# Mutating a minibinder against a Wzt C-terminal domain

An exposed strand edge poses a mixed chemical problem: its backbone needs hydrogen-bond partners in the right register, while the surrounding nonpolar and polar side chains each need suitable neighbors. Here the edge belonged to a Wzt C-terminal domain-containing protein from Verrucomicrobiota, and the binder was a 75-residue miniprotein. All structures and mutational effects came from computation, and none was measured experimentally.

Target sequence: MQPNRILPDLQSSLVCQDVRQEANGNLILIGIMQFIPVPETPVTAAQLLVFNRWCAGVGQFTDTVRIVAPDSSTVVAKSDLKFVLQHPHSCATNVNVIRNLEFKVPGVYFVEVLVDDVLKLRYPLPVAIPQKQAPPGAQPPAAGTPPGQ

Starting binder: SLEKILRGEPIESKEEAEKVVRYKTNFDIDFIDLLAQFKAPNGIVLAVDIYFKDGSEPELYFIYVTKEELREIFG

In silico complex, binder last:
Amino acid sequence: MQPNRILPDLQSSLVCQDVRQEANGNLILIGIMQFIPVPETPVTAAQLLVFNRWCAGVGQFTDTVRIVAPDSSTVVAKSDLKFVLQHPHSCATNVNVIRNLEFKVPGVYFVEVLVDDVLKLRYPLPVAIPQKQAPPGAQPPAAGTPPGQ
Amino acid sequence: SLEKILRGEPIESKEEAEKVVRYKTNFDIDFIDLLAQFKAPNGIVLAVDIYFKDGSEPELYFIYVTKEELREIFG
Repeated sequence: MQPNRILPDLQSSLVCQDVRQEANGNLILIGIMQFIPVPETPVTAAQLLVFNRWCAGVGQFTDTVRIVAPDSSTVVAKSDLKFVLQHPHSCATNVNVIRNLEFKVPGVYFVEVLVDDVLKLRYPLPVAIPQKQAPPGAQPPAAGTPPGQ
Repeated sequence: SLEKILRGEPIESKEEAEKVVRYKTNFDIDFIDLLAQFKAPNGIVLAVDIYFKDGSEPELYFIYVTKEELREIFG
């Protein structure tokens, strides 16, 4: 079988807290993340969203997001979404939802974005324990002094 | 959406997260930003930036909330 298709270009990929849709169909990206603060490791994040915008292709495709451990080879999570581009001026906007993502260690994780198993982008997603945080699972002090004093 | 949260699904709104943070703290909070949510054995942990009414620099907090507390807040 020889499909007549054009692989799309990845216009953008962003790790977000949330994506909302306006009544007119436009999207609002909320909480574009540069790093993930964690209280400890190992820890399981309930959800992570990866927004991908694909352009300049024709055909049917699978958008794949992989989260790769700091060893640069172990895949710790994966999401697949099918999408269609009918003509070269079309774009597709995909929101990949990864649930129950375990971070076993702090460090520089990677987001890998693929279309039909072709790697299009690999970018860092640092995961860090901030130095001045409360212990994980601890209840905050009931009468604590606000930070910055 | 209490049933979803108790099953371990994320808190979906900033307003719900803020309600939790206000229940768990005595800070004079202006508003919060919800950064992440983590599973814990009998509840969840919220990673939040807290913005204070006195204009102090915002600061990151991890807020642990139990399933029992979630029932009290949202029940």

In the starting model, binder strand 1 paired with the target through backbone hydrogen bonds from Q37 and K39 to target A46 and T44, respectively. Binder strand 3 lay against a proline-rich surface that included target P37, P39 and P130. Each design added one binder mutation to the incumbent, the best design so far.

## Strand 1 and the loop near the N terminus

L35E was computed to be strongly unfavorable. Binder L35, in strand 1, had rested against target P37, and with glutamate there the complex could not be modelled reliably. Placing a charge beside a nonpolar proline ring probably carried a desolvation cost.

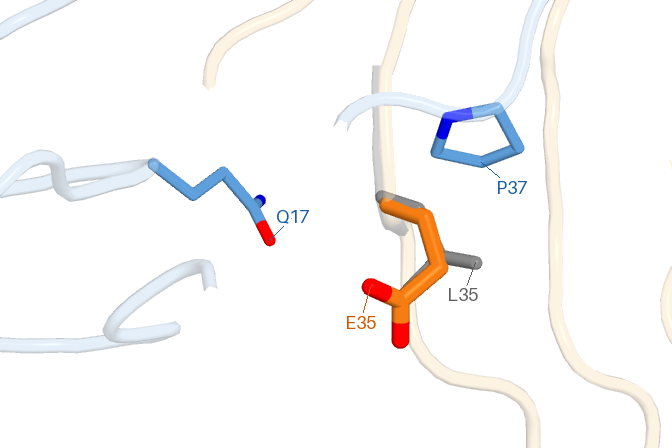
L35E overlaid on the earlier pose near target Q17 and P37, with the old side chain gray, the new one orange and target residues blue. Each close-up shows one of several predicted models, with close polar atoms joined by dashes; the discussion ignores those that don't recur across predictions.

S13Q was also computed to be unfavorable by a wide margin. The loop serine had only grazed target R20, yet the glutamine variant had no dependable placement on the target. So slight a contact did not explain so large a loss.

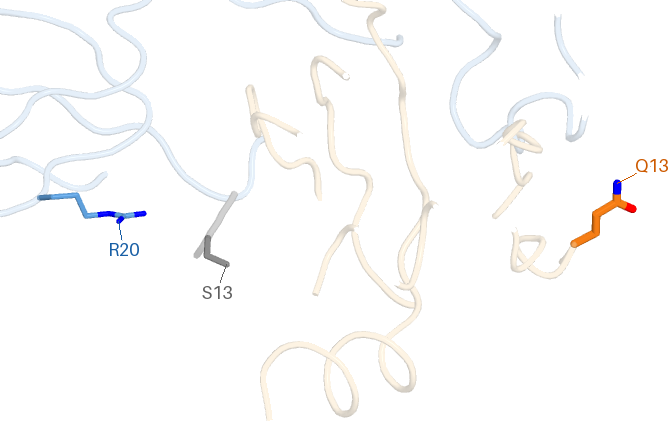
S13Q superimposed on the earlier pose, beside target R20.

For F38M, the computed effect was strongly unfavorable. Binder F38 had reached from strand 1 into a patch formed by target V38, P39, V43, T44 and A45, and no credible pose emerged with methionine. Although hydrophobic, a flexible, unbranched chain may have matched that patch poorly.

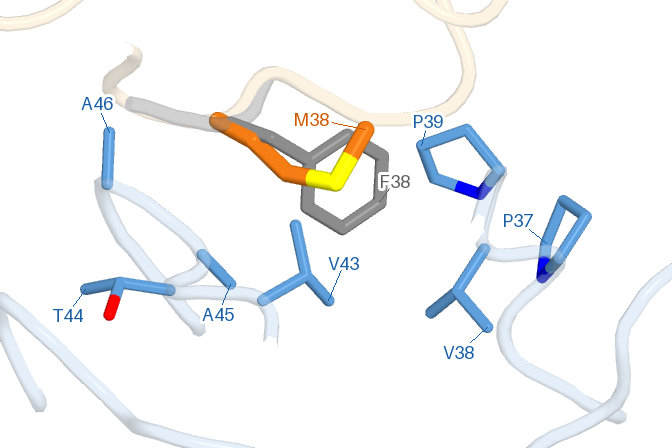
F38M laid onto the earlier pose, with target residues including V38, P39, V43, T44 and A45.

E12M was computed to be favorable and became the incumbent. The loop glutamate had made a backbone hydrogen bond to target R20, whereas methionine only brushed target Q17. The binder shifted, and its I11 replaced its P10 against target Q47. The gain may have come from this resettling, since methionine's own contact explained little.

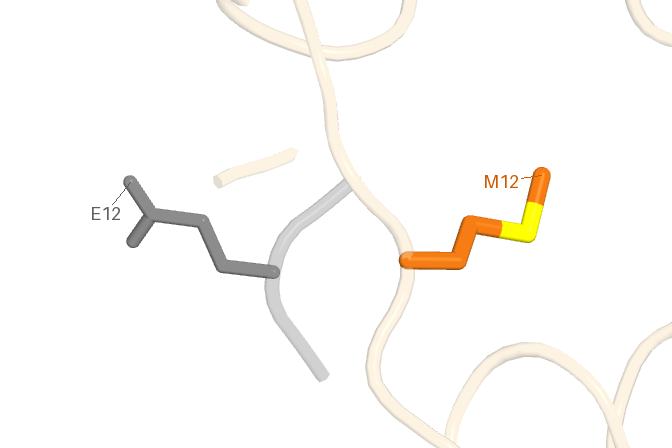
E12M, with no target residue near enough to be drawn.

## Loops at the rim

F27D was computed to be neutral and was not kept. Binder F27 had touched target P146 in the starting model but had no persistent contact in the incumbent. Aspartate found none either, consistent with a loop position that contributed little in this pose.

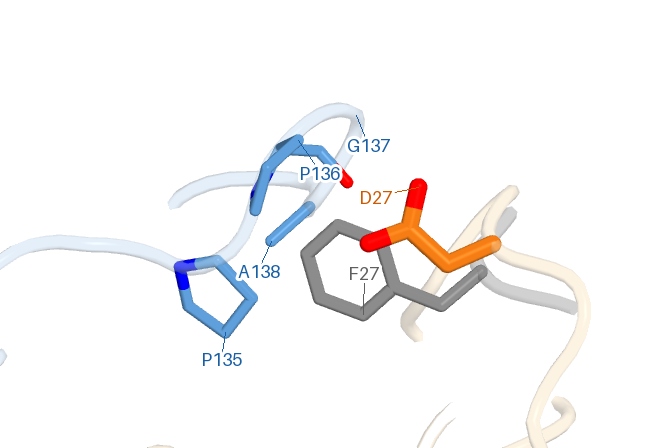
F27D beside target P135, P136, G137 and A138.

E9W likewise came out neutral, leaving the incumbent in place. The loop glutamate had lacked a stable partner, while tryptophan lay against target T44 and A46 in a shifted pose. The added packing brought no gain in predicted binding.

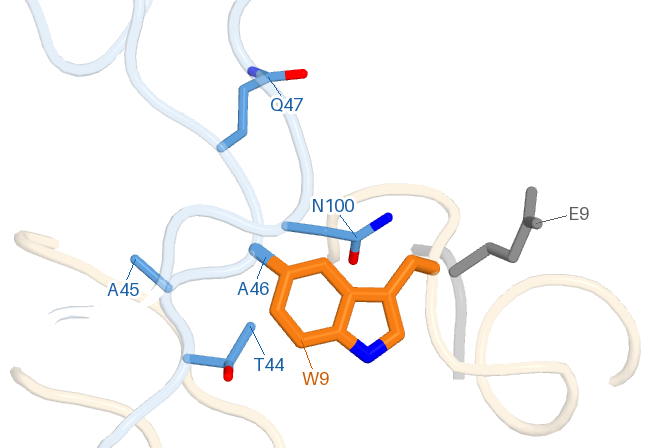
E9W with target T44, A45, A46, Q47 and N100.

## Strands 1 and 2 and their surroundings

A40K was computed to be favorable and was carried forward with E12M. Alanine at this strand 1 position had made no lasting contact, but lysine formed a salt bridge with target E40. As the pose adjusted, binder K39 moved its packing from target T44 to A46. The new charge pair, made possible by lysine's reach, was the likeliest source of the gain.

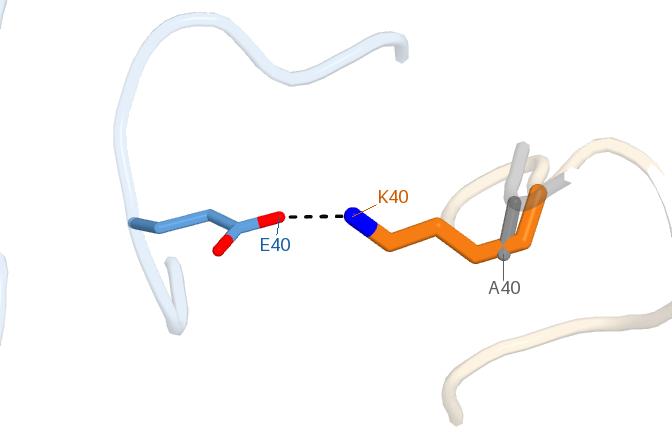
Binder mutation A40K and target E40.

A47K, in strand 2, was computed to be strongly unfavorable. Alanine had just reached target P37, and lysine hydrogen-bonded to that residue's backbone. The binder moved, gaining packing against target Q17, T44 and E40, but binder L35 and L60 came away from target P37 and P130, respectively. Binder E15 also lost its salt bridge with target R20. The long side chain may have wedged apart closely fitting surfaces.

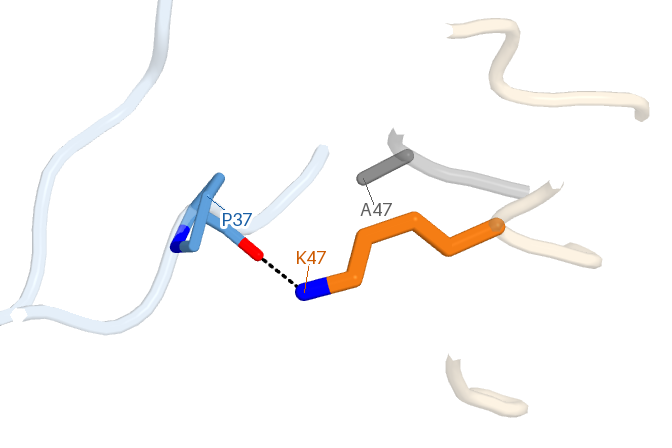
A47K next to target P37.

With K39Y the computed result was essentially unchanged, so lysine stayed. Tyrosine preserved the backbone hydrogen bond with target T44 and the packing against A46, while giving up lysine's packing and hydrogen bond with target N100. This suggested that the N100 contacts were dispensable while the strands remained paired.

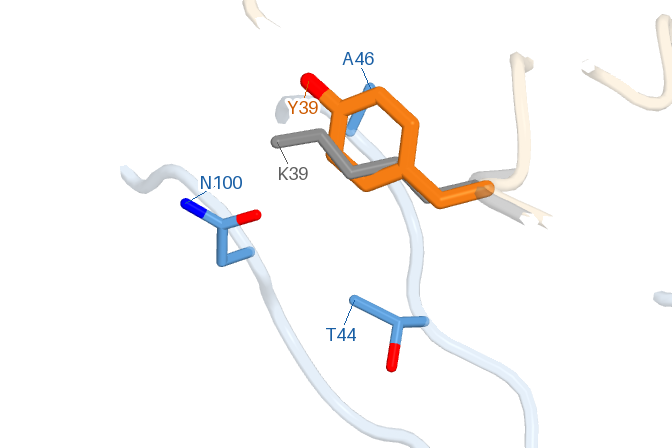
K39Y among target T44, A46 and N100.

E9R was computed to be neutral and was set aside. In this incumbent, binder E9 leaned from its loop onto target R99, whereas arginine held no consistent contact. Even charge reversal mattered little, which agreed with the earlier tolerance of tryptophan here.

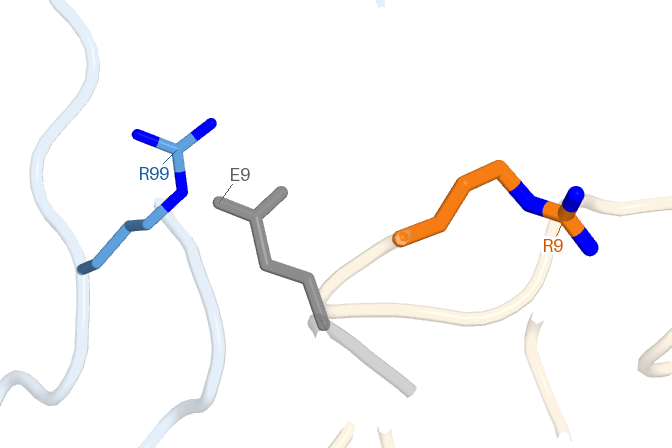
E9R near target R99.

Computation rated A47L unfavorable. Leucine turned alanine's glancing contact with target P37 into full packing, and binder V45 met target P39. However, the shifted pose separated binder L35 from target P37 and binder F38 from target T44, and broke the salt bridge from binder E15 to target R20. With both a charged and a nonpolar replacement disfavored, limited space was a plausible common cause.

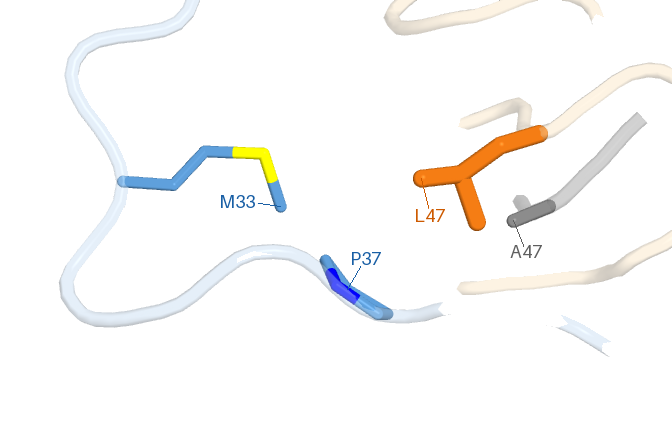
A47L with target M33 and P37.

K40D was computed to be unfavorable. The salt bridge with target E40 disappeared and aspartate found no regular partner, although binder K39 regained its packing against target T44 as the pose moved. A short acidic side chain could not replace the charge pair and may have been repelled, supporting the earlier reading of lysine's benefit.

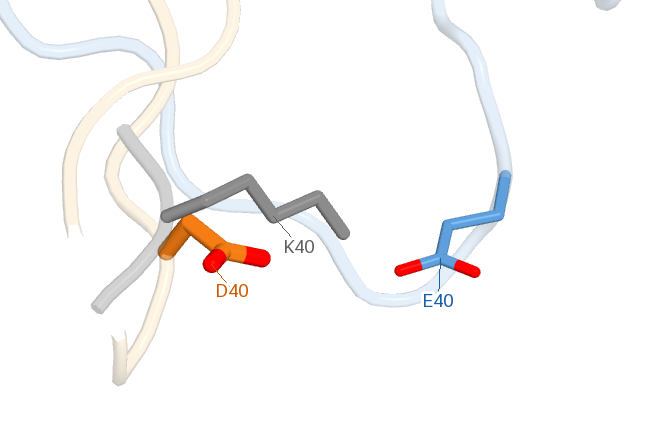
Binder mutation K40D and target E40.

## The helices and the paired strand edge

Y23F, in helix 2, made no appreciable computed difference and was not adopted. The pose shifted, but neither ring engaged the target consistently, so removing the hydroxyl cost no interface bond.

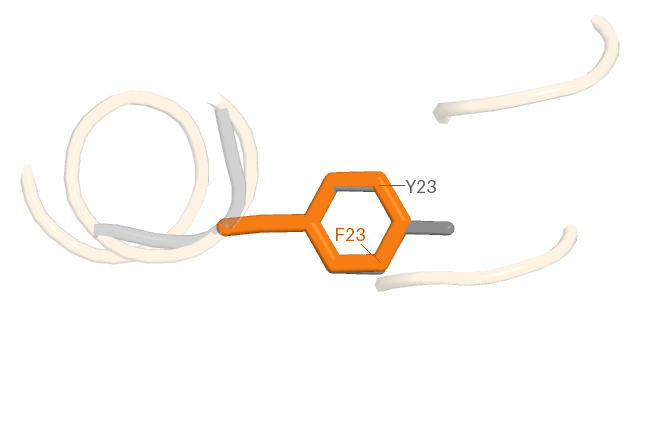
Y23F with the old binder laid onto the new pose and no target residue within drawing distance.

The computed effect of Q37W was unfavorable. Tryptophan retained the strand 1 backbone hydrogen bond with target A46 and added packing on that residue, while binder Y64 gained a hydrogen bond to target E40 in the altered pose. These gains did not account for the result, though the bulky ring may have strained the strand pairing.

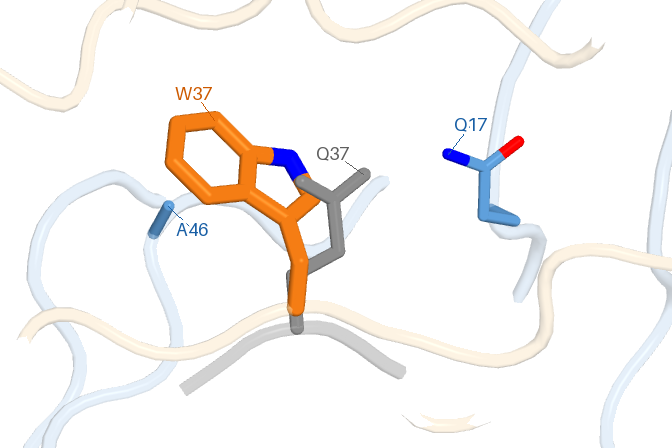
Q37W with target Q17 and A46.

K4A was computed to be neutral, and the incumbent stood. Neither lysine nor alanine at this helix 1 position had a sustained target contact, so there was little to lose despite a change in pose.

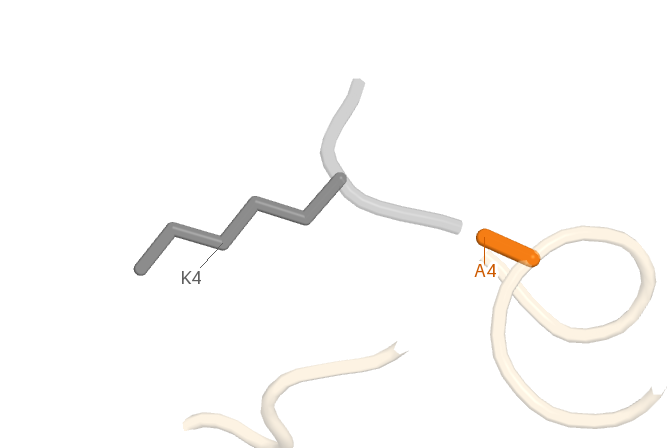
K4A with the old binder superimposed on the new pose and no target residue close enough to show.

## The nonpolar face of the sheet

L60I, in strand 3, was neutral by computation and was not retained. Isoleucine sat against target P37 and P130 just as leucine had. These prolines apparently accepted either branching pattern in a hydrophobic side chain of this size.

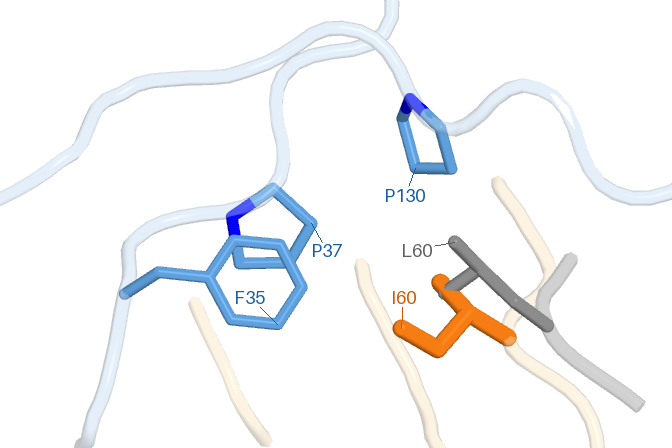
L60I among target F35, P37 and P130.

F38L was also computed to be neutral, so phenylalanine remained. In a shifted pose, leucine still covered target V38, P39, V43 and A45, losing only T44. An aromatic ring therefore seemed unnecessary. Branched leucine may have fitted better than methionine, although the two were tested on different incumbents.

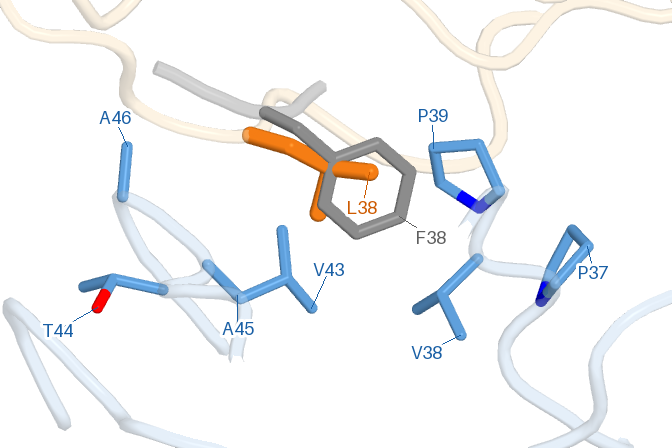
F38L with target residues including V38, P39, V43, T44 and A45.

A36L was computed to be favorable and joined the incumbent. Alanine in strand 1 had only skimmed target I36 and P37, whereas leucine nestled against target M33 and I36. The accompanying shift brought binder V45 onto target P39, and the added hydrophobic burial probably supplied the gain. Binder E15 lost its salt bridge with target R20 and binder L35 left target P37, so those same losses were unlikely to explain the position 47 results by themselves.

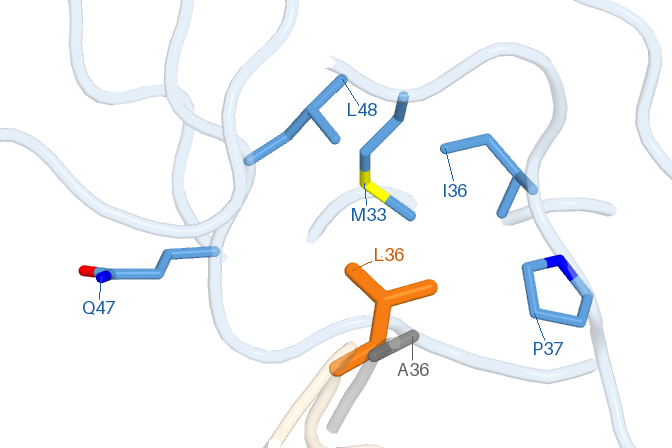
A36L with target M33, I36, P37, Q47 and L48.

## The assembled interface

The best design overall was E12M/A40K/A36L, computed to be much more favorable than the start, with a confidently predicted interface.

Final binder: SLEKILRGEPIMSKEEAEKVVRYKTNFDIDFIDLLLQFKKPNGIVLAVDIYFKDGSEPELYFIYVTKEELREIFG

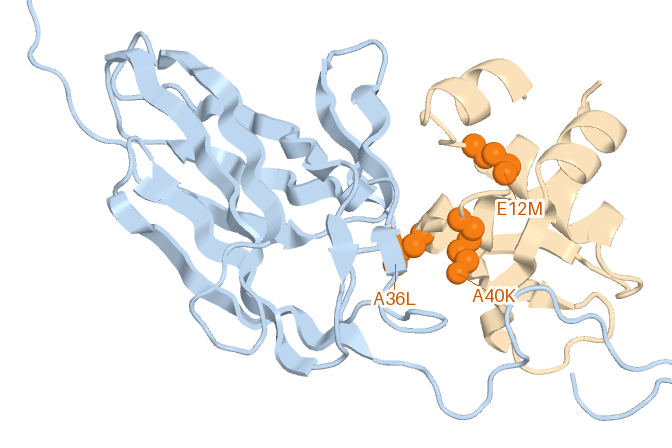
The final complex, with the target pale blue, the binder pale orange and the E12M/A40K/A36L side chains as orange spheres.

The predictions favored a binder whose positions 37 and 39 paired through the backbone with target A46 and T44, flanked by hydrophobic side chains: leucine at 36 against target M33 and I36, and phenylalanine or leucine at 38 against target V38, P39, V43 and A45. They favored lysine at binder position 40, opposite target E40, and methionine at 12 for less clear reasons. Leucine or isoleucine at binder position 60 suited target P37 and P130. Binder I11, V45 and F62 added nonpolar contacts but were never varied.

On the binder, the predictions argued against acidic residues at 35 and 40, larger replacements for A47, tryptophan at 37, methionine at 38 and glutamine at 13. The substitutions tried at 4, 9, 23 and 27 offered no computed advantage.